Researcher: The target is a bacterial protein-tyrosine-phosphatase, or possibly one domain of it, and the site lies mostly on its loops. The binder is an 82-residue minibinder.

Target sequence: MPAENRLQSCPMVRVLFVCMGNICRSPIAQGIFEALVRREGLEGKIRADSAGTGSWHVGEPPDPRAQEAALRRGVEIGGQRARRISPEDCRAFDYILTMDEENYRAVRALCPDGRAEVRPFLDFADTPETEVPDPYYGGPEGFEHVTNLLEEAAEGLLEEIRRRHLGRGRAG

Starting binder: NRELEEQRELLRIAKEDMEKARAKYEAIKDGKLGEPGEVEIRGRIYKFRDGEDLEVFYRWTEREYRKNQREERRIIRRIRSQ

The predicted pose of the binder on its target:
Amino acid sequence: MPAENRLQSCPMVRVLFVCMGNICRSPIAQGIFEALVRREGLEGKIRADSAGTGSWHVGEPPDPRAQEAALRRGVEIGGQRARRISPEDCRAFDYILTMDEENYRAVRALCPDGRAEVRPFLDFADTPETEVPDPYYGGPEGFEHVTNLLEEAAEGLLEEIRRRHLGRGRAG
Amino acid sequence: NRELEEQRELLRIAKEDMEKARAKYEAIKDGKLGEPGEVEIRGRIYKFRDGEDLEVFYRWTEREYRKNQREERRIIRRIRSQ
Repeated sequence: MPAENRLQSCPMVRVLFVCMGNICRSPIAQGIFEALVRREGLEGKIRADSAGTGSWHVGEPPDPRAQEAALRRGVEIGGQRARRISPEDCRAFDYILTMDEENYRAVRALCPDGRAEVRPFLDFADTPETEVPDPYYGGPEGFEHVTNLLEEAAEGLLEEIRRRHLGRGRAG
Repeated sequence: NRELEEQRELLRIAKEDMEKARAKYEAIKDGKLGEPGEVEIRGRIYKFRDGEDLEVFYRWTEREYRKNQREERRIIRRIRSQ
């Protein structure tokens, strides 16, 4: 292939999903978004990761209830391991997407001169809800509700990234 | 009422977890323990890097307990209005 095609490629777009513990909301968001990216053939242009604002789950896999909810959508997340967000993430990611207001404030404090666009993830969903609720102390309906919100936001995010970063050459 | 029973169980769990987190937080804050280390709650171990990490954790359990209290009250009011 001529080098021309590679020279016309957009830079890699890097997305970080952030919640508090990095075992429920952000692992599901990452898994669903990665599945969408893969389905659309965009793995070479978009990368995702997730992190938490707290450290008490560092090194742990996602919550089994979160794994179950993702699996019902055909998405396996059990290989993920929780980690804490760091200042290096502020420089490495183009989007840092938060689940609730507390996550947002924590990321804004960590990344005051944002190269990264720090936004609530639900900005990308068509919903009056402004936060993805923490499902940890809720029943199974809470995980389904959260997962539905995350799916809608992930679809909207991919559409936004295509328009802003990848040009208009792909069907949306 | 099945909905109320389920909510009361969630509330009981949230209260227990909050009380255990609070006890650990207050022991660290009062200087009775040096580093937070970890707390075991209902068979799950939570590891804390430092006292700030523990405080964030405790404040989260407190908010979740209050949220579940409000939900129980909402359900009771609905039942009484029927």

How do they meet?

Modeller: The binder's first helix lies against target Tyr137 and Gly138. Its second strand, the following loop and its second helix surround target Trp56, and that helix also reaches Met20, Arg84, Glu102 and Asp134 on the target. All structures and changes in binding here are computed, not measured. Each design is compared with the reference, the best design so far, which is initially the starting binder.

Researcher: What does Asp53Asn/Lys67Ala do in the binder's second helix?

Modeller: It ranks far lower, with no reliable pose. Binder Asp53 normally hydrogen-bonds to the side chain and backbone of target Ser55, rests against Trp56 and forms a salt bridge with Arg84, while binder Lys67 only grazes target Asp134. Losing the aspartate's charge is the likelier cause, though the pair doesn't isolate it.

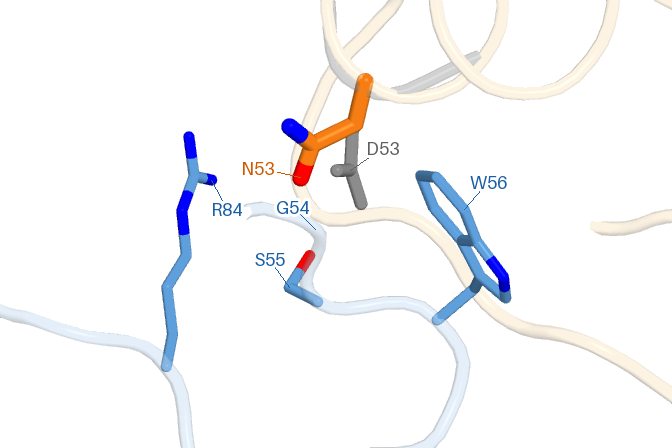
Asp53Asn laid onto the reference pose near target Ser55, Trp56 and Arg84, with the old side chain gray, the new one orange and target residues blue. These views use one predicted model apiece and draw its polar contacts as dashes; the text counts only contacts that most of the models share.

Researcher: And Tyr46Ile/Trp60Asn, in the second strand and second helix?

Modeller: Computed binding goes down sharply. In the reference, binder Tyr46 touches target Trp56 and His57 and hydrogen-bonds to Tyr136. Binder Trp60 sits among target Met20, Asp134, Tyr136 and Tyr137, with a hydrogen bond to Asp134. Asparagine probably cannot fill that space, but the new complex is too uncertain to show it.

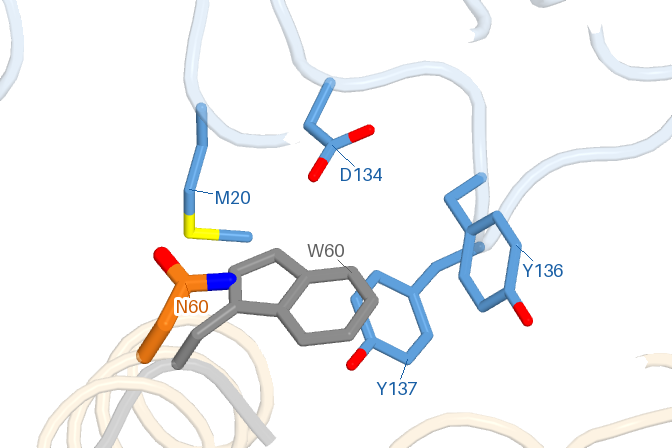
Trp60Asn with target Met20, Asp134, Tyr136 and Tyr137.

Researcher: What about Arg44Leu, in the second strand?

Modeller: The ranking hardly moves. Salt bridges to target Glu60 and Asp63 give way to a glancing contact with Tyr136. Those charge pairs seem to add little, perhaps because water competes for them. Arginine stays.

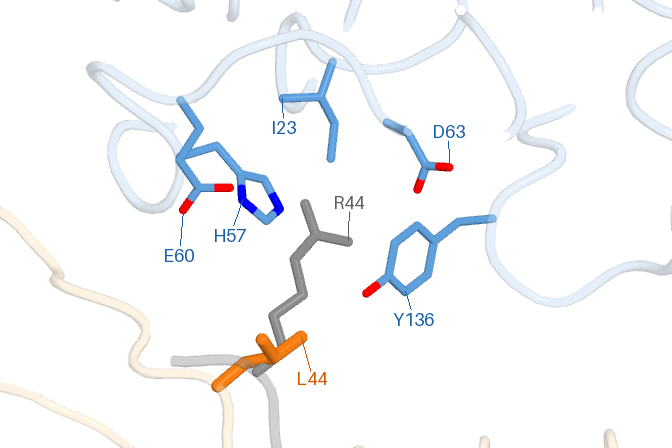
Arg44Leu with target Glu60, Asp63 and Tyr136.

Researcher: How does Asp53Gly/Arg63Tyr fare in the second helix?

Modeller: The predicted effect is strongly negative, and the binder cannot be placed with confidence. Glycine has no side chain to offer target Ser55, Trp56 or Arg84, and tyrosine cannot reproduce binder Arg63's salt bridge to target Glu102. Either loss could contribute, as could glycine's tendency to loosen a helix.

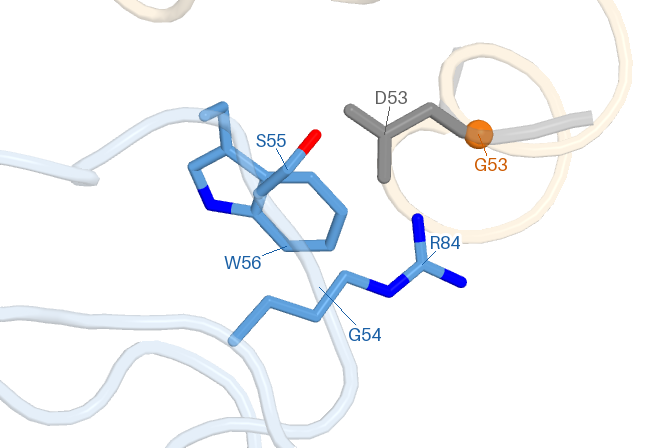
Asp53Gly laid onto the reference pose beside target Ser55, Trp56 and Arg84.

Researcher: What happens with Asp17Leu, in the first helix?

Modeller: It is predicted to impair binding severely, leaving no dependable pose. Binder Asp17 lies against target Tyr137 and hydrogen-bonds to it. Leucine has a similar branched shape but cannot accept that bond, so this single change suggests that the tyrosine needs a polar partner here.

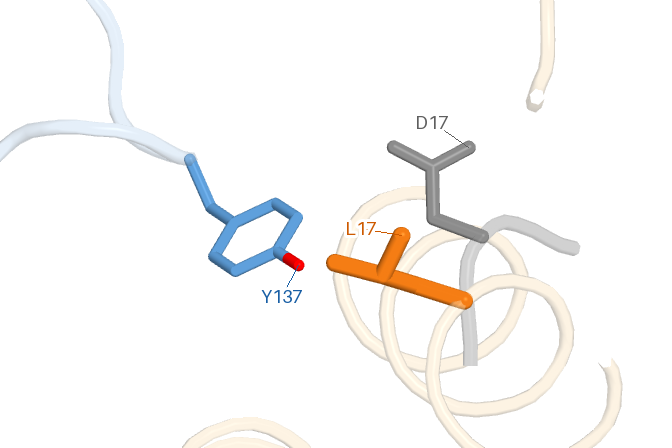
Asp17Leu beside target Tyr137.

Researcher: And Phe57Tyr, in the second helix?

Modeller: That design ranks higher and becomes the reference. Both rings lie against target Trp56, and elsewhere the backbone of binder Arg49 gains a hydrogen bond to target Ser55. The added hydroxyl has no evident target partner, so it may act indirectly by settling the neighbouring binder loop.

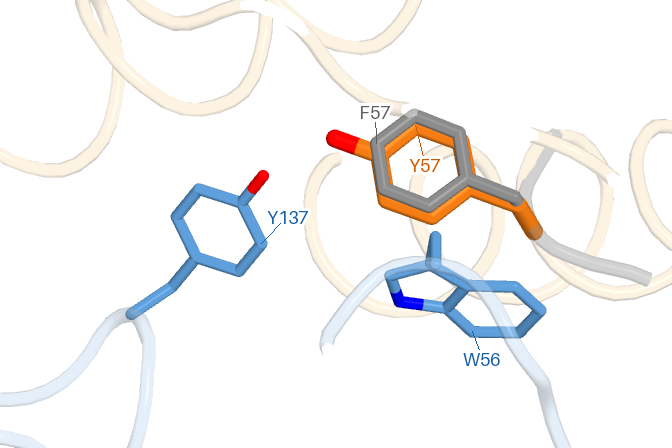
Phe57Tyr with target Trp56 and Tyr137.

Researcher: What does Glu64Ser do, further along that helix?

Modeller: Predicted binding is essentially unchanged. Serine touches target Tyr137 as glutamate does, so this contact seems to need neither a long side chain nor a charge. The reference keeps Glu64.

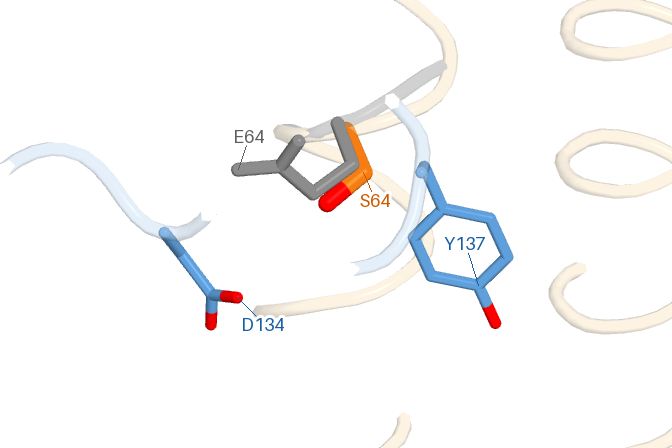
Glu64Ser with target Asp134 and Tyr137.

Researcher: How about Arg49Tyr, in the loop before that helix?

Modeller: It ranks about level and is not carried forward. Binder Arg49 holds a positive charge near target Arg84. Tyrosine removes that repulsion, leans on target Ser55 and Arg84, and keeps the backbone hydrogen bond to Ser55. However, binder Asp53 loses its bond to that serine's backbone, so gains and losses may cancel.

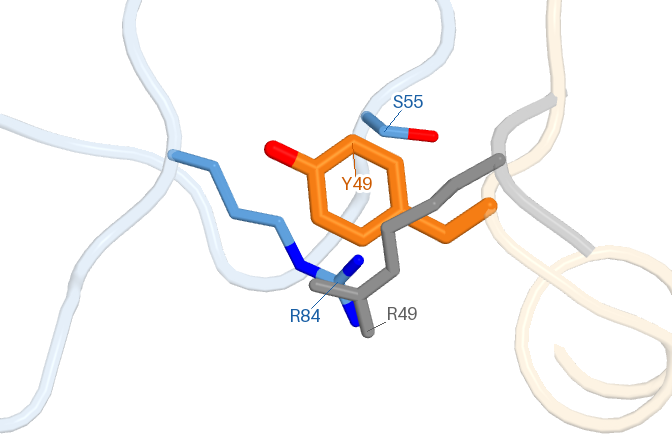
Arg49Tyr with target Ser55 and Arg84.

Researcher: And Met18Tyr/Arg49Ala, in the first helix and the same loop?

Modeller: Computed binding goes up, and both changes enter the reference. Binder Ala49 keeps the backbone bond to target Ser55 without putting a like charge beside Arg84. Charge relief alone is an incomplete explanation, since tyrosine offers it too, but alanine also leaves binder Asp53's bonds intact. Binder position 18 has no stable target contact before or after, yet it could contribute through the fold.

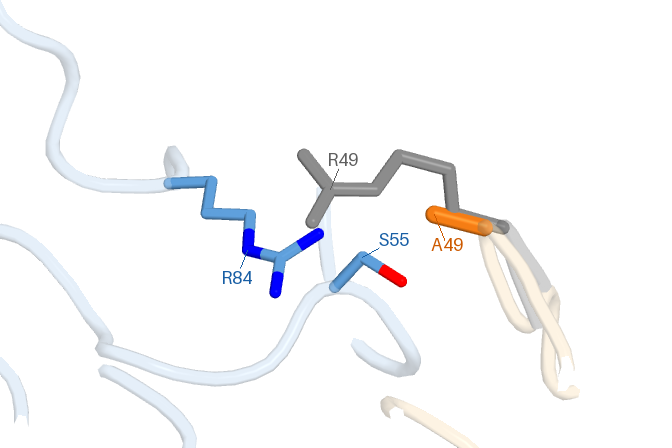
Arg49Ala with target Ser55 and Arg84.

Researcher: What comes of Leu10Phe/Phe48Asp, also in the first helix and that loop?

Modeller: This design ranks much lower, and its placement is uncertain. Binder Leu10 normally rests on target Gly138, where a larger ring may not fit. Binder Phe48 covers part of target Trp56, a surface poorly suited to a charged aspartate. Either change could be responsible.

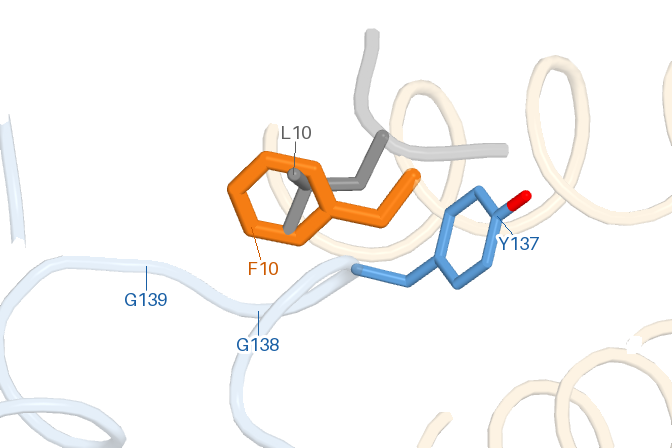
Leu10Phe with target Tyr137, Gly138 and Gly139.

Researcher: What about Tyr46Asn/Asp53Lys?

Modeller: Computed binding falls a long way, and no trustworthy pose emerges. Binder position 46 gives up the ring that meets target Trp56 and His57. At binder position 53, lysine would face target Arg84 with a like charge, plausibly turning a salt bridge into repulsion.

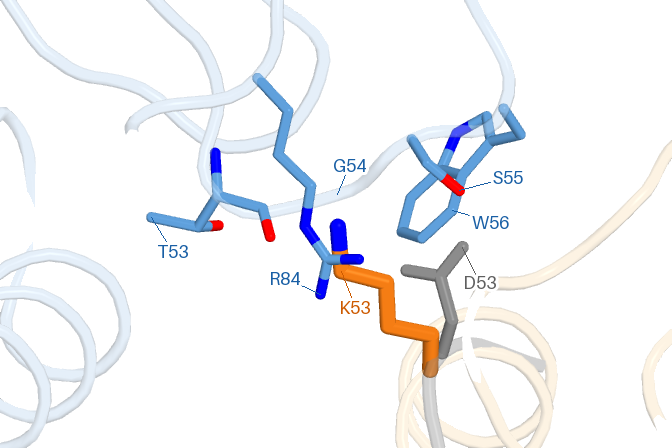
Asp53Lys laid onto the reference pose near target Ser55, Trp56 and Arg84.

Researcher: And Asp53Gln/Glu64Lys?

Modeller: It ranks far below the reference. Binder Gln53 still hydrogen-bonds to target Ser55 and touches Gly54 and Arg84, but the salt bridge and the Trp56 contact are gone. Binder Lys64 stays against target Tyr137 and also meets Asp134, while binder Trp60 loses its packing against that aspartate. Keeping the serine bonds is apparently insufficient, though the damage could arise at either position.

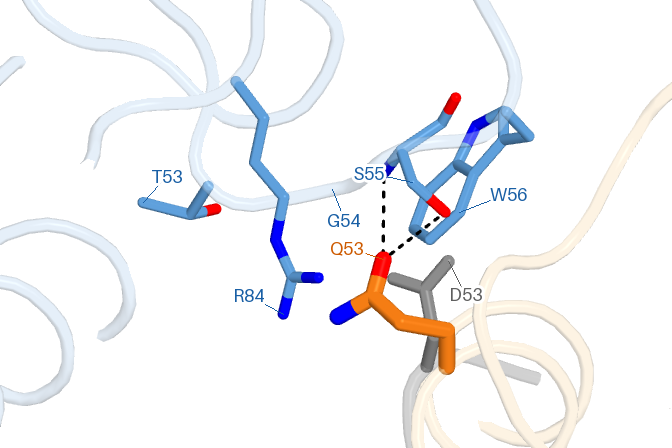
Asp53Gln with target Gly54, Ser55, Trp56 and Arg84.

Researcher: How does Asp53Tyr/Trp60Lys compare?

Modeller: The pair is predicted to impair binding greatly. With no credible pose, I can only reason from the old contacts. Tyrosine is bulky and neutral where a compact acid meets target Ser55 and Arg84, and lysine lacks the broad ring that spans target Met20, Tyr136 and Tyr137.

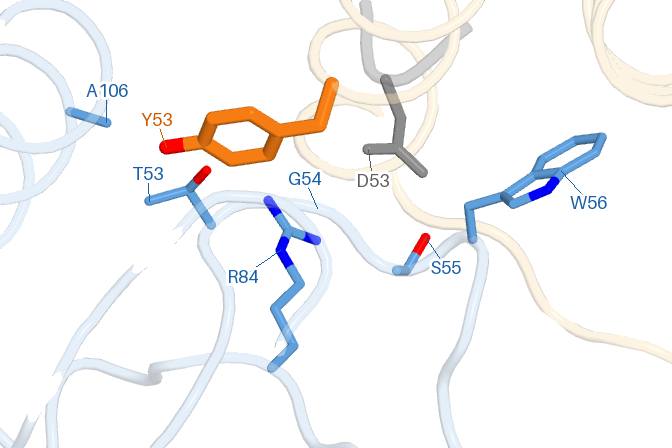
Asp53Tyr with target Ser55, Trp56 and Arg84.

Researcher: What does Lys47Ala/Asn68Ala do, in the second strand and second helix?

Modeller: Its predicted effect is negative. Binder position 47 only brushes target Ser55 and Trp56 with either side chain. Binder Asn68 hydrogen-bonds to the backbone of target Tyr137, whereas alanine there makes no lasting contact. That lost bond may explain the drop, even though binder Leu10 gains contact with the same tyrosine.

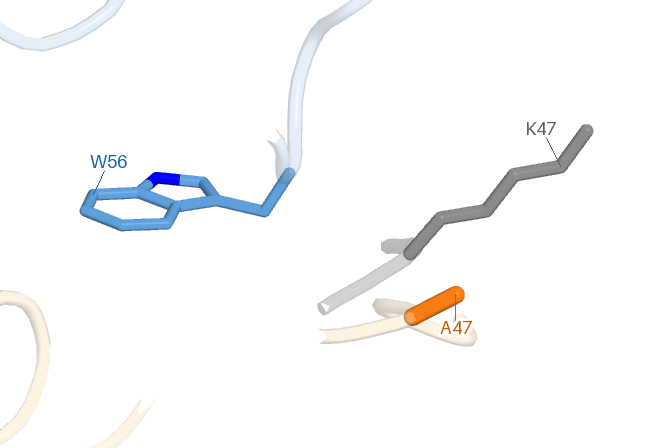
Lys47Ala beside target Trp56.

Researcher: And Tyr46Leu/Glu52Tyr, in the same strand and helix?

Modeller: This pair is predicted to improve binding, so it becomes the reference. Binder Leu46 stays against target Trp56 while giving up the His57 contact and the hydrogen bond to Tyr136, which suggests that hydrophobic contact is enough there. Neither residue at binder position 52 engages the target consistently. The contacts don't explain the gain, and neither change can take the credit alone.

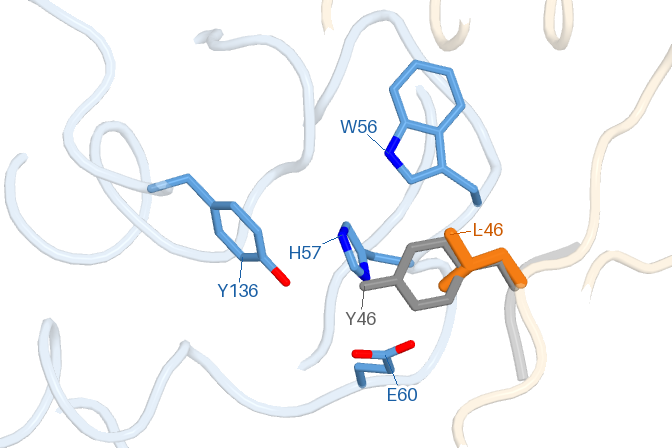
Tyr46Leu with target Trp56, His57, Glu60 and Tyr136.

Researcher: What happens with Asp53Gln/Trp60Lys?

Modeller: Computed binding goes down steeply, and the binder has no well-defined placement. Glutamine cannot form the salt bridge to target Arg84. Lysine could in principle pair with target Asp134, but it is probably a poor substitute for tryptophan's packing across that region.

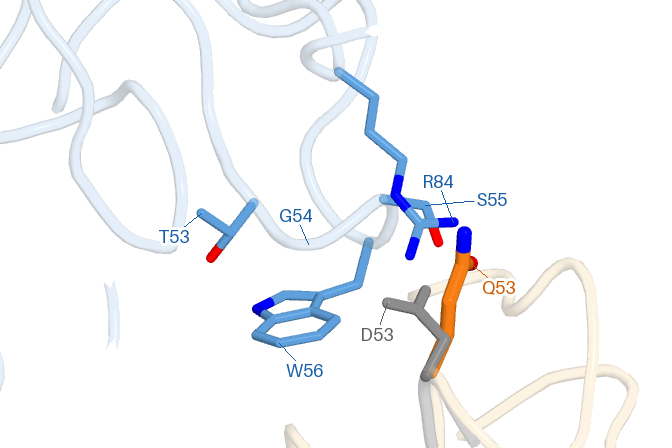
Asp53Gln laid onto the reference pose by target Ser55, Trp56 and Arg84.

Researcher: How about Asp17Glu/Asp53Glu?

Modeller: It ranks lower. Binder Glu17 keeps the contacts with target Tyr137, and binder Glu53 keeps those with target Ser55, Trp56 and Arg84 while adding Gly54. However, the backbones of binder Lys47 and Ala49 lose their hydrogen bonds to target Ser55, and binder Arg42 comes near the like charge of target Arg65. The longer acids may preserve their own contacts by displacing their neighbours.

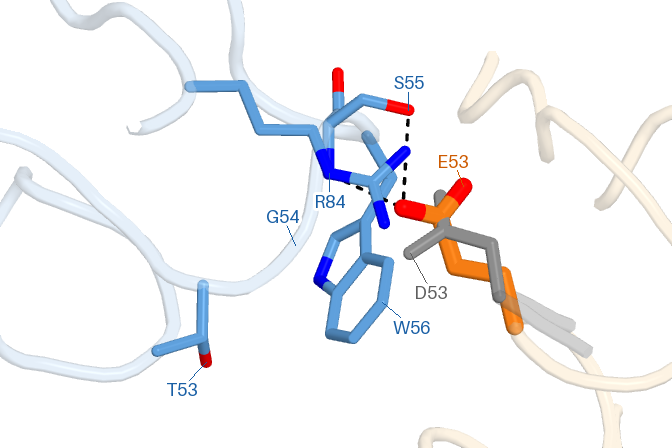
Asp53Glu with target Gly54, Ser55, Trp56 and Arg84.

Researcher: And Lys47Arg, in the second strand?

Modeller: The predicted effect is neutral, so lysine stays. Both residues hydrogen-bond to target Ser55 through their backbone, which probably makes the choice between these positive side chains unimportant.

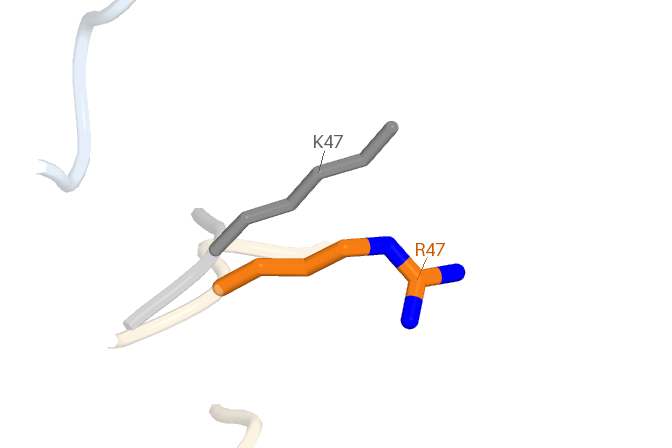
Lys47Arg, with no target residue close enough to be drawn.

Researcher: Which design is best overall?

Modeller: The one carrying Met18Tyr/Tyr46Leu/Arg49Ala/Glu52Tyr/Phe57Tyr. It ranks far higher than the start, and its interface is predicted with confidence.

Its sequence: NRELEEQRELLRIAKEDYEKARAKYEAIKDGKLGEPGEVEIRGRILKFADGYDLEVYYRWTEREYRKNQREERRIIRRIRSQ

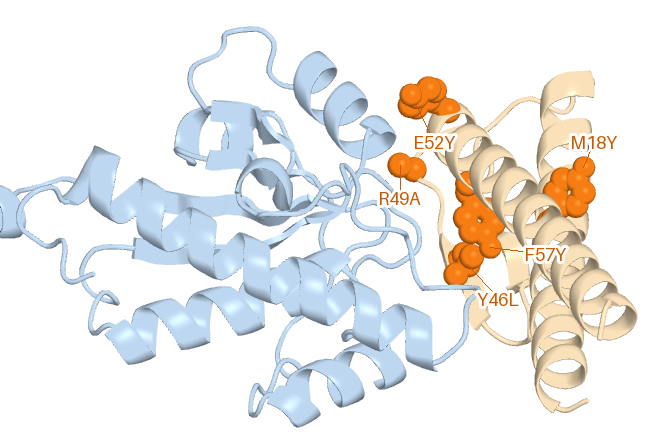
The whole final complex, with the target pale blue, the binder pale orange and side chains that differ from the start as orange spheres.

Researcher: What does this target want from a binder?

Modeller: The predictions favor enclosing target Trp56 and Tyr137 with close packing and well-placed polar groups. Around Trp56, the binder supplies hydrophobic Leu46, Phe48 and Tyr57, with tyrosine preferred over phenylalanine at 57. Against Tyr137, it supplies Ile13, Ala14, a hydrogen-bond acceptor in Asp17, and the large ring of Trp60, which also reaches target Met20, Asp134 and Tyr136.

They also favor a short acid at binder position 53, facing target Ser55 and Arg84, with a small neutral residue at binder position 49 and nearby backbone bonds to that serine. Every design replacing binder Asp53 or Trp60 ranks lower, though each carries a second change. Binder positions 44 and 64 look more tolerant.

The predictions argue against leucine at binder position 17 and, less directly, against removing or reversing the charge at 53, lengthening the acids at 17 and 53 together, replacing the rings at 48 or 60 with polar side chains, or trimming both 47 and 68 to alanine.